The target is a bacterial tRNA (guanine-N(7)-)-methyltransferase.

Target sequence: MDSRETAPSPERNKQPILEVLARVLPPRGLVLEIGSGTGQHVAHFARALPALTFQPSEMDVERHASIEAWVAEGNLSNVKPPLAIDVTKHPWPVSAADAVVCINVIHISPWEATLALMAGAGRILPAGGVLVTYGPYMRGGAHTSQSNDAFDASLRARNPLWGVRDMDKVAEVAGNEGLALEKAVPMPANNFTLVWRKPHP

Starting nanobody, numbered sequentially rather than by an antibody scheme: QVQLQESGGGLVQAGGSLRLSCAASAALSSFVFTGWYRQAPGKERAAAAAAADNGGTWAADSVKGRFTISRDNAKNTVYLQMNSLKPEDTAVYYCAAGRDIKRGYDYWGQGTQVTVSS

Co-folded model of the target and the binder:
């Protein structure tokens, strides 16, 4: 029985995101994924980056079977069983990771999830560790495209606490937790992959 | 593939009301998002009101309390009720719809003119 769920957005963005991850993730270690969703991303990344161990997590436990099914279909030995992580519930059940990856969470969650994401990542990453986030962002108080403006209105209709965030404001929150914006990589469909670094002393 | 057709625009005096209609060629239940956008002379297109599949709605601060988005599933029609109209509401109004919560709008109408005289 195939329990794999498929969403269109991971199929479109998994390869461009992987290209950034291959350049910024450490060569070995543990990568925590926040908001693993269907499991399409983590399976794709784990196949391409076999020297890393991936820890998927998804607060919606109904999705865990799909994550496991994608990992099983790929015959992947470098992916741990999914955890149920709500970013706002500290401490996280993972106390240390060499990198954190968080795709399409910041704009489809309340602002407090962004605060909690940065706090949790700041706690568990080593010096030189990296947090990678992906999604639409504003820059300097303005949307980078009309399509993102339209999407922002739709997100707020769905939940008034959701919305496209300004990367400058996200950077302030990250900075309070010891994480600096190292790169803002433009992505297809008016998205960005943002690379946040915990500096070396 | 999906067609959206706006109607109900026209000339109205300040303080008046209009109801815009957007007829869809597909069932409204197939959309996660529907919305109304407007482009005033010399301005960029901006969101006026939006609705989501869970019944939630949003309206821009400039129209909050005056504009209401709604729908009639039996007629496959999305509405924008515009009350207490002001000259600054003068714009071309566009209907939009999308099917994916992770994406914005995929379908747009051709627009209908609303002109509010002082």
């Amino acid at each position: 029985m195939d329990s794999r769920e498929t969403a269109p957005s991971p199929e479109r963005n998994k390869q461009p995101i992987l290209e950034v991850l291959a350049r910024v993730l450490p060569p070995r270690g543990l990568v925590l994924e926040i908001g693993s969703g269907t499991g399409q991303h983590v399976a794709h990344f784990a196949r391409a980056l076999p020297a890393l161990t991936f820890q998927p997590s998804e607060m919606d436990v109904e999705r865990h079977a799909s994550i496991e099914a994608w990992v099983a279909e790929g015959n992947l030995s470098n992916v741990k069983p999914p955890l149920a992580i709500d970013v706002t519930k500290h401490p996280w059940p993972v106390s240390a990771a060499d990198a954190v990856v968080c795709i399409n969470v910041i704009h489809i969650s309340p602002w407090e999830a962004t605060l909690a994401l940065m706090a949790g990542a700041g706690r568990i990453l080593p010096a030189g560790g990296v947090l990678v986030t992906y999604g639409p962002y504003m820059r300097g108080g303005a949307h980078t495209s009309q399509s993102n403006d339209a999407f922002d209105a739709s997100l707020r209709a769905r939940n008034p606490l959701w919305g496209v965030r300004d990367m400058d404001k996200v950077a302030e929150v990250a900075g309070n937790e010891g994480l600096a914006l190292e790169k803002a990589v433009p992505m297809p469909a008016n998205n960005f992959t943002l690379v946040w670094r915990k500096p070396h002393p | 593939q999906v067609q959206l057709q706006e109607s109900g625009g026209g000339l109205v005096q300040a303080g008046g009301s209009l109801r815009l209609s957007c007829a869809a060629s597909a069932a409204l239940s197939s959309f996660v998002f529907t919305g109304w956008y407007r482009q005033a002379p010399g301005k960029e297109r901006a969101a006026a009101a939006a609705a989501a599949d869970n019944g939630g709605t949003w309206a821009a601060d400039s129209v909050k309390g005056r504009f209401t988005i709604s729908r009639d599933n039996a007629k496959n029609t999305v509405y924008l009720q515009m009350n207490s109209l002001k000259p600054e509401d003068t714009a071309v109004y566009y209907c939009a719809a999308g099917r994916d919560i992770k994406r914005g709008y995929d379908y747009w109408g051709q627009g209908t003119q609303v002109t509010v005289s002082s």

All structures and effects described here come from computational prediction, not measurement, and real binding may differ.

The first design makes three substitutions in the binder's CDR3: Arg99 to Asn, Lys102 to Glu and Arg103 to Glu. Predicted binding is improved. Arg103 lies close to the target's Arg12, a like charge, whereas Glu103 forms a salt bridge with that arginine and a hydrogen bond to Asn13. Glu102 keeps the lysine's packing against target Asn104 and Ile108 and adds hydrogen bonds to Ser9, Asn104 and, through the backbone, His107. Position 99 makes no lasting contact in either form. Replacing repulsion with attraction is a plausible cause, though the three changes are not separated. This design becomes the incumbent.

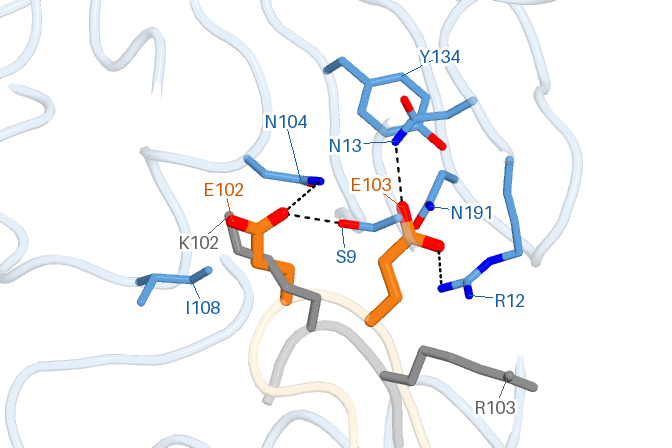
Lys102 to Glu and Arg103 to Glu near target Ser9, Arg12, Asn13 and Asn104, with old side chains gray, new ones orange and target residues blue. These views use one predicted model apiece and draw its polar contacts as dashes; only those that persist from model to model count as bonds in the text.

The next design combines Ala50 to Leu in CDR2 with Gly104 to Met in CDR3. It underperforms the incumbent in silico by a wide margin and is dropped. Ala50 rests on the target's Ala153, but the leucine meets Ala150 instead. Met104 reaches target Ser147 and Phe151, where glycine only grazes Phe151. Meanwhile the binder's framework loses the hydrogen bond from Tyr37 to the backbone of target Ala150 and the contact of Arg45 with Gln146. One or both larger side chains may disturb the fit against this helix.

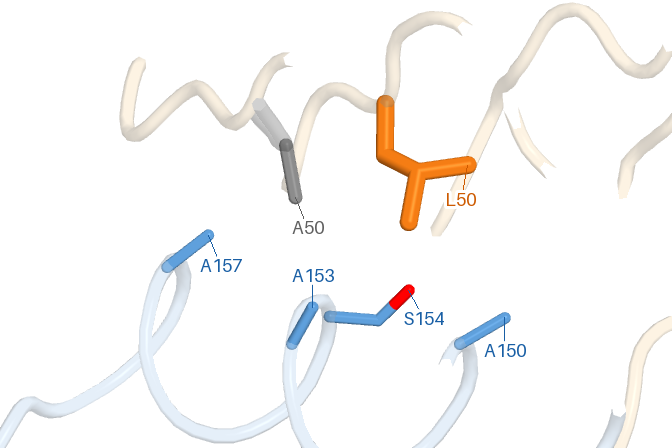
Ala50 to Leu, with target Ala150, Ala153, Ser154 and Ala157.

Gly56 to Thr in CDR2, together with Ile101 to Ser in CDR3, is predicted to impair binding severely, so neither is kept. The threonine packs against the target's Ala157 and hydrogen-bonds to its backbone, but nearby binder residues Ala52, Asn54 and Trp58 each lose a contact along target residues 156 to 158. The small, polar Ser101 also gives up the isoleucine's hydrophobic contact with target Trp162. Either substitution could be responsible.

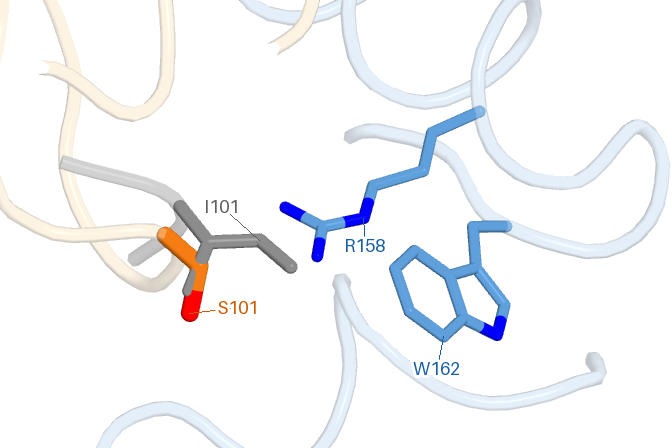
Ile101 to Ser, with target Arg158 and Trp162.

With Phe33 to Trp alone, in CDR1, predicted binding is reduced, and the incumbent stands. The indole retains the phenylalanine's contacts with target Phe151, Ser154 and Arg158 and adds Leu155, while the binder's Ala52 comes away from target Ala157. The larger ring may fit less comfortably in these surroundings, although the contacts give little explanation for the loss.

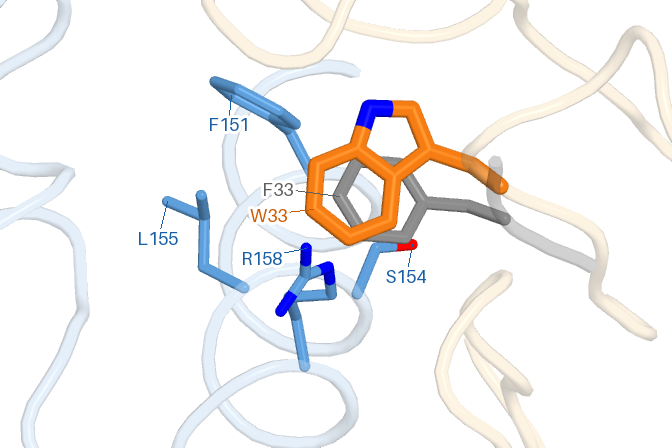
Phe33 to Trp, with target Phe151, Ser154, Leu155 and Arg158.

Ala50 to Gly and Asn54 to His in CDR2 are then joined by Glu103 to Phe in CDR3. Predicted binding is greatly reduced, and all three are discarded. Gly50 lacks the methyl group that touches the target's Ala153. His54 still lies against target Arg158, but without the asparagine's hydrogen bond to its backbone. Phe103 covers target Ser9 and Arg12 yet cannot reproduce the salt bridge or the hydrogen bond to Asn13. Each substitution removes an interaction, so their shares of the loss are unknown.

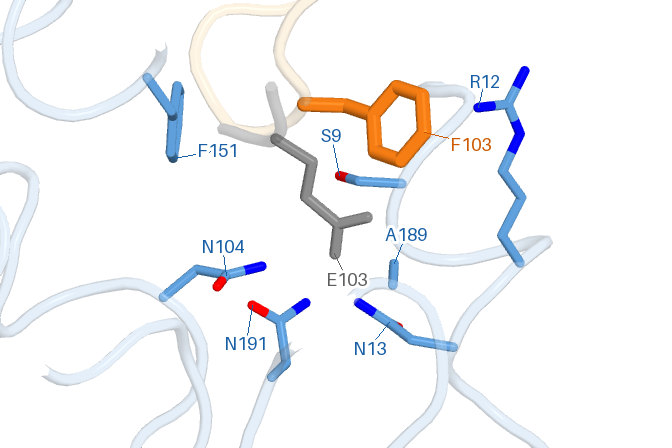
Glu103 to Phe, with target residues including Ser9, Arg12, Asn13 and Asn104.

Another design changes consecutive CDR3 residues: Asp100 to Gly, Ile101 to Glu and Glu102 to Tyr. It underperforms badly in silico and is set aside. Gly100 loses the salt bridge to the target's Arg12, and Glu101 loses the packing on Trp162. Tyr102 leans on target Ser9 and Ile108 but makes none of the glutamate's hydrogen bonds. Even the binder's unchanged Glu103 releases target Asn13, which suggests that the loop's polar contacts support one another.

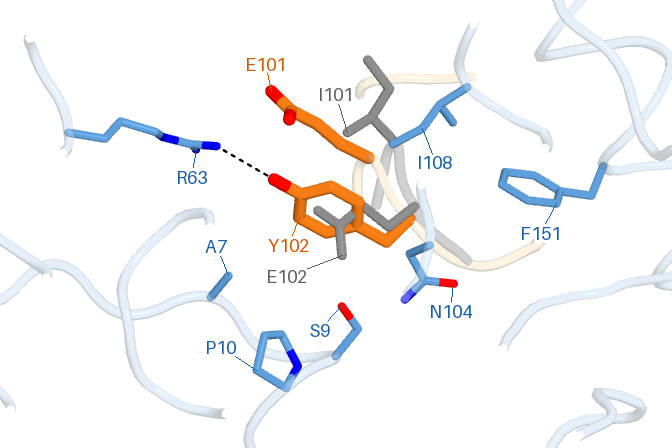
Ile101 to Glu and Glu102 to Tyr, with target residues including Ser9, Asn104, Ile108 and Phe151.

Gly56 to Val, made on its own, is predicted to impair binding sharply, and the glycine stays. Valine packs against the target's Ala157, which glycine only brushes. Farther away, the binder's Tyr37 leaves target Ala150 for Ser147, losing its hydrogen bond, and Arg45 parts from Gln146. A side chain at position 56 seems to disturb how the binder sits along the helix, perhaps because space is tight or because the loop needs glycine's backbone freedom.

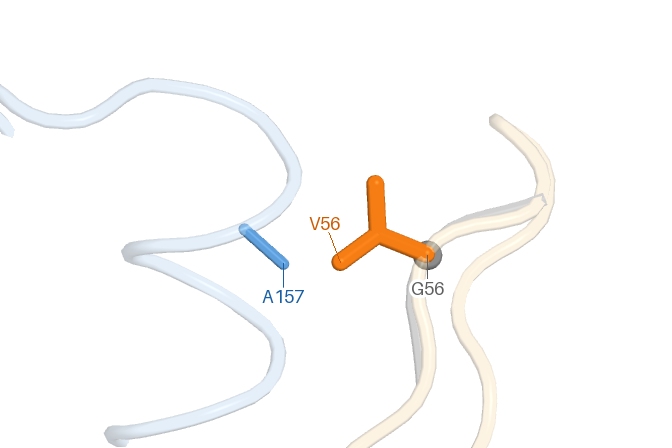
Gly56 to Val beside target Ala157, with the old binder superimposed on the new pose.

Phe33 to Trp is next paired with Ile101 to Leu. The pair outperforms the incumbent in silico and takes its place. Here Trp33 packs against the target's Ser154 without the phenylalanine's contacts to Phe151 and Arg158, while Leu101 lies against Arg158 rather than Trp162. The binder's Val32 gains a backbone hydrogen bond to Arg158, and Glu103 and Asp106 engage target Tyr134 and Ser147, respectively. In exchange, binder Glu102 and Tyr105 lose their hydrogen bonds to target Asn104 and Ser154. Since tryptophan alone is unfavorable, the gain presumably needs the leucine, either for itself or as a partner that lets the ring settle differently.

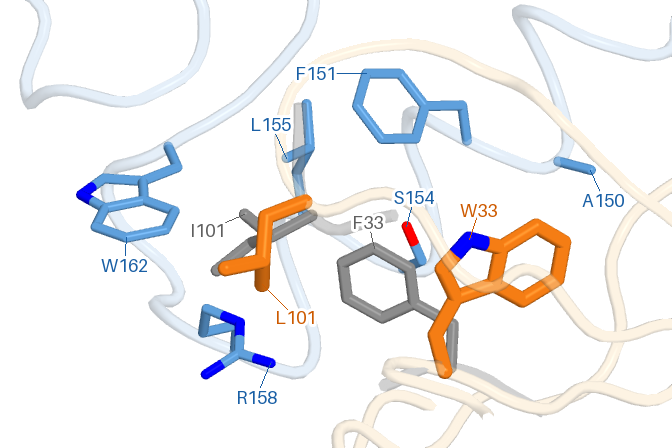
Phe33 to Trp and Ile101 to Leu, with target residues including Phe151, Ser154, Arg158 and Trp162.

For Trp33 to Phe combined with Glu103 to Gly, predicted binding is reduced, and the incumbent is retained. Phe33 recovers contact with the target's Phe151. Gly103, however, forfeits the salt bridge to target Arg12 and hydrogen bonds to Asn13, Asn104 and Tyr134. The binder's Asp100 also loses Arg12, and Val32 its bond to Arg158. The missing carboxylate is a likely cause, but the change at position 33 may contribute.

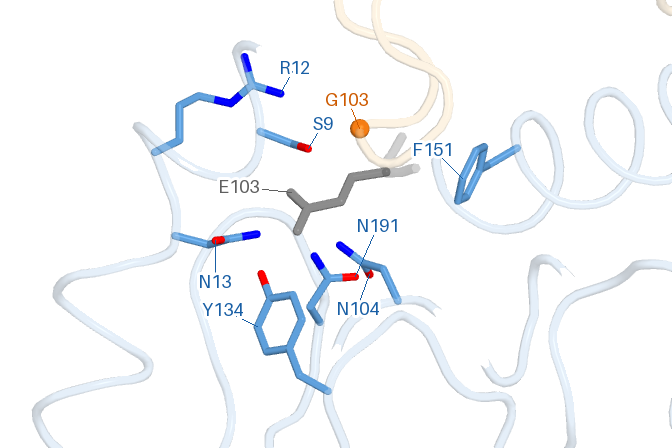
Glu103 to Gly, with target residues including Arg12, Asn13, Asn104 and Tyr134.

A design with Asn54 to Pro and Gly56 to Ser, both in CDR2, underperforms heavily in silico and goes no further. Neither new residue holds a contact with the target. Target Arg158 loses its hydrogen bonds with binder Asn54 and Val32, as well as its salt bridge with Asp53. Proline restricts the backbone and serine replaces a flexible glycine, so either could reshape the loop that holds this arginine.

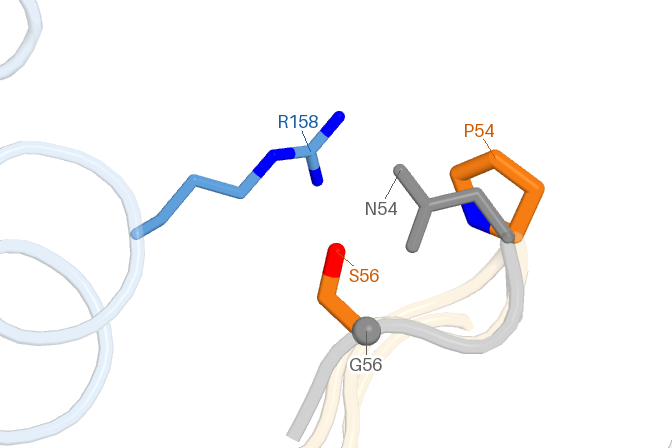
Asn54 to Pro and Gly56 to Ser near target Arg158, with the old binder superimposed on the new pose.

When Gly56 to Phe is the only substitution, predicted binding is strongly reduced, and the design is rejected. The ring packs against the target's Ala157, but the whole binder shifts. Its Val32 and Tyr37 lose their hydrogen bonds to target Arg158 and Ala150, and its Ala50 leaves Ala153. As with valine, a local contact appears to come at the expense of the wider fit.

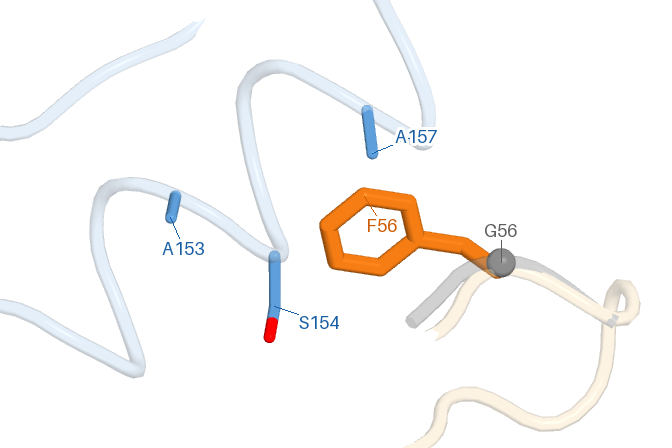
Gly56 to Phe near target Ala153, Ser154 and Ala157, with the old binder superimposed on the new pose.

Ser30 to Asp, in CDR1, leaves predicted binding essentially unchanged. Neither side chain makes a lasting contact with the target, so the added charge apparently finds no partner. The incumbent keeps its serine.

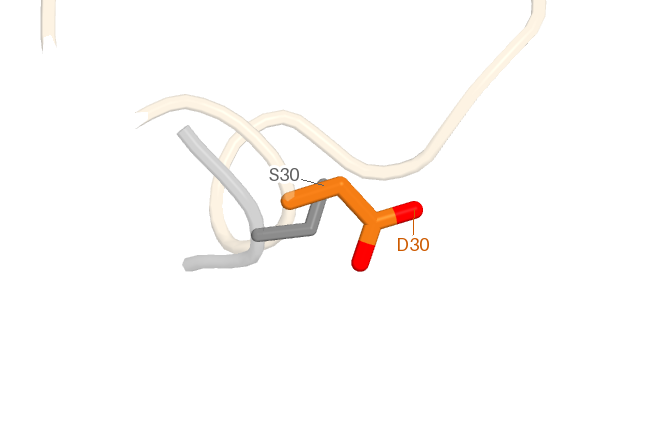
Ser30 to Asp, with no target residue close enough to be drawn.

Asp100 to Leu, in CDR3, is predicted to impair binding greatly and is not adopted. The leucine finds a hydrophobic contact with the target's Pro8 but cannot form the aspartate's salt bridge with Arg12. The binder's Glu102 also slips off target Ile108. This single change suggests that the charge pair is worth more than the packing that replaces it.

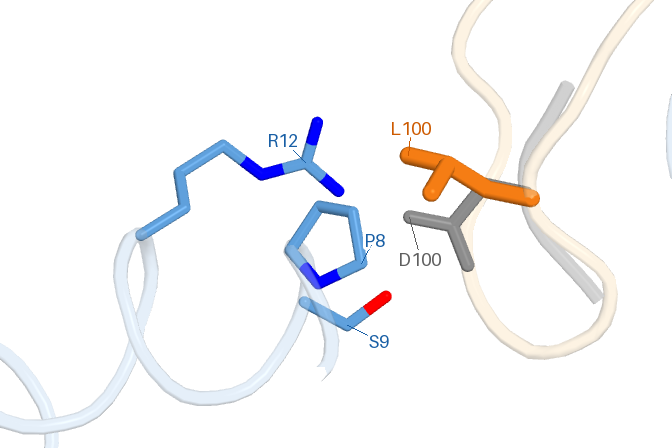
Asp100 to Leu, with target Pro8, Ser9 and Arg12.

With Gly104 to Ala, also in CDR3, predicted binding is improved, and this design becomes the incumbent. The added methyl group turns glancing contact with the target's Ser147 and Phe151 into packing. Next to it, the binder's Glu103 gains a hydrogen bond to target Asn191 while losing its packing on Tyr134. Alanine probably fills a small gap and may also steady the loop. Methionine reaches the same target residues, but its pairing with Leu50 leaves open whether so large a side chain is tolerated.

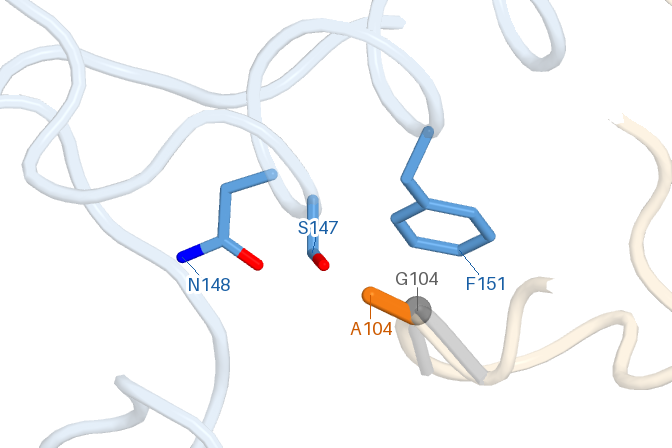
Gly104 to Ala, with target Ser147, Asn148 and Phe151.

Glu103 to Arg restores the starting residue at that position. This design underperforms the incumbent by a large margin in silico, so the glutamate remains. The salt bridge with the target's Arg12 gives way to two neighboring positive charges, and the hydrogen bonds to Asn13, Asn104, Tyr134 and Asn191 all disappear. Because nothing else is substituted, this is direct support for preferring the acid to arginine here.

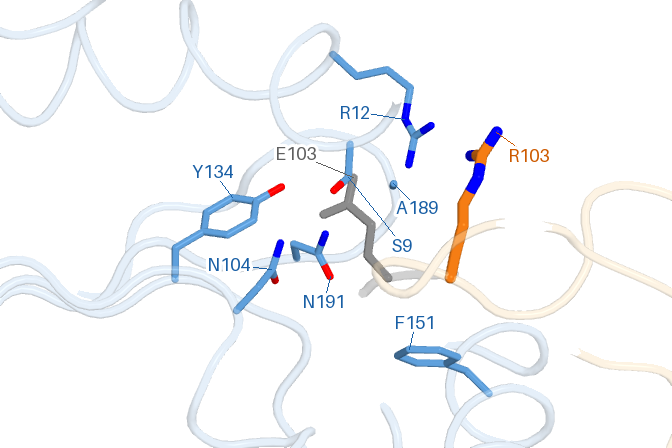
Glu103 to Arg, with target residues including Arg12, Asn104, Tyr134 and Asn191.

After Thr57 to Met, in CDR2, predicted binding is about the same, and the substitution is not kept. Threonine only skims the target's Ala157, whereas Met57 forms a backbone-to-backbone hydrogen bond with it. That bond does not use the new side chain, and the contacts do not show why it brings no benefit.

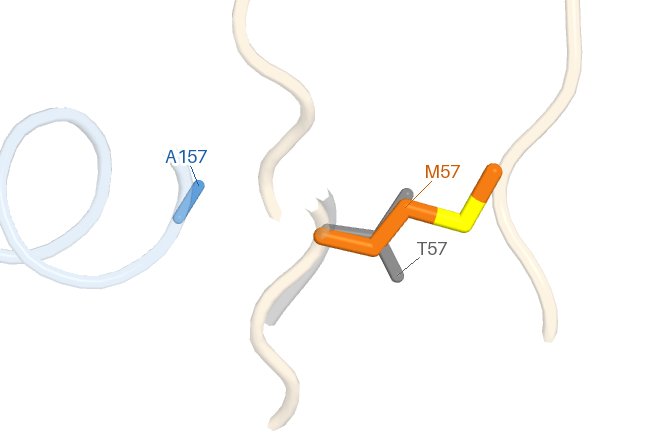
Thr57 to Met, with target Ala157.

The best design overall carries Phe33 to Trp, Arg99 to Asn, Ile101 to Leu, Lys102 to Glu, Arg103 to Glu and Gly104 to Ala. It far outperforms the starting nanobody in silico, and its interface is predicted with confidence.

Final sequence: QVQLQESGGGLVQAGGSLRLSCAASAALSSFVWTGWYRQAPGKERAAAAAAADNGGTWAADSVKGRFTISRDNAKNTVYLQMNSLKPEDTAVYYCAAGNDLEEAYDYWGQGTQVTVSS

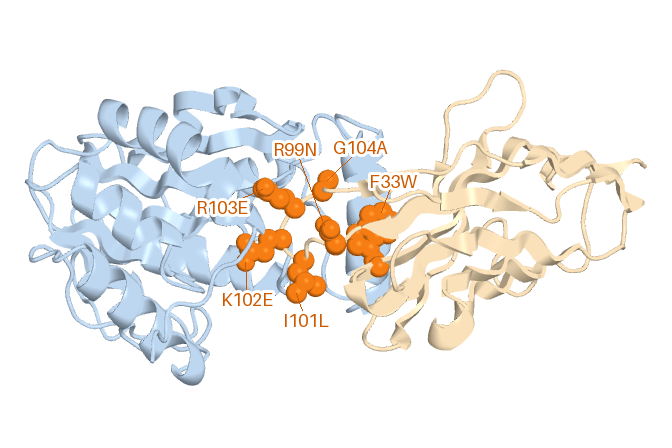
The whole final complex, with the target pale blue, the binder pale orange and side chains that differ from the start as orange spheres.

Around the target's Arg12, the predictions favor an acidic CDR3. Binder Asp100 and Glu103 both pair with that arginine, and Glu103 also hydrogen-bonds to target Asn13, Asn104, Tyr134 and Asn191. The binder's Glu102 adds bonds to target Ser9 and His107, though its contribution is never isolated. Leucine at binder position 100 and arginine at 103 are each strongly disfavored.

Along the target helix from Gln146 to Arg158, the predictions favor a close fit, with small binder residues set among aromatic ones. Ala104 meets target Ser147 and Phe151, Ala50 meets Ala153, and Ala52 meets Ala157 and Arg158. The binder's Tyr37 bonds to the backbone of target Ala150 and Trp58 lies along the helix, while Trp33 is favored only in company with Leu101. Target Arg158 is held by the charge of binder Asp53, the amide of Asn54 and the backbone of Val32. Binder position 56 is best left as glycine, whereas positions 30 and 57 tolerate the changes tried. Above all, the predictions disfavor new packing that costs an existing salt bridge or displaces the binder from the helix.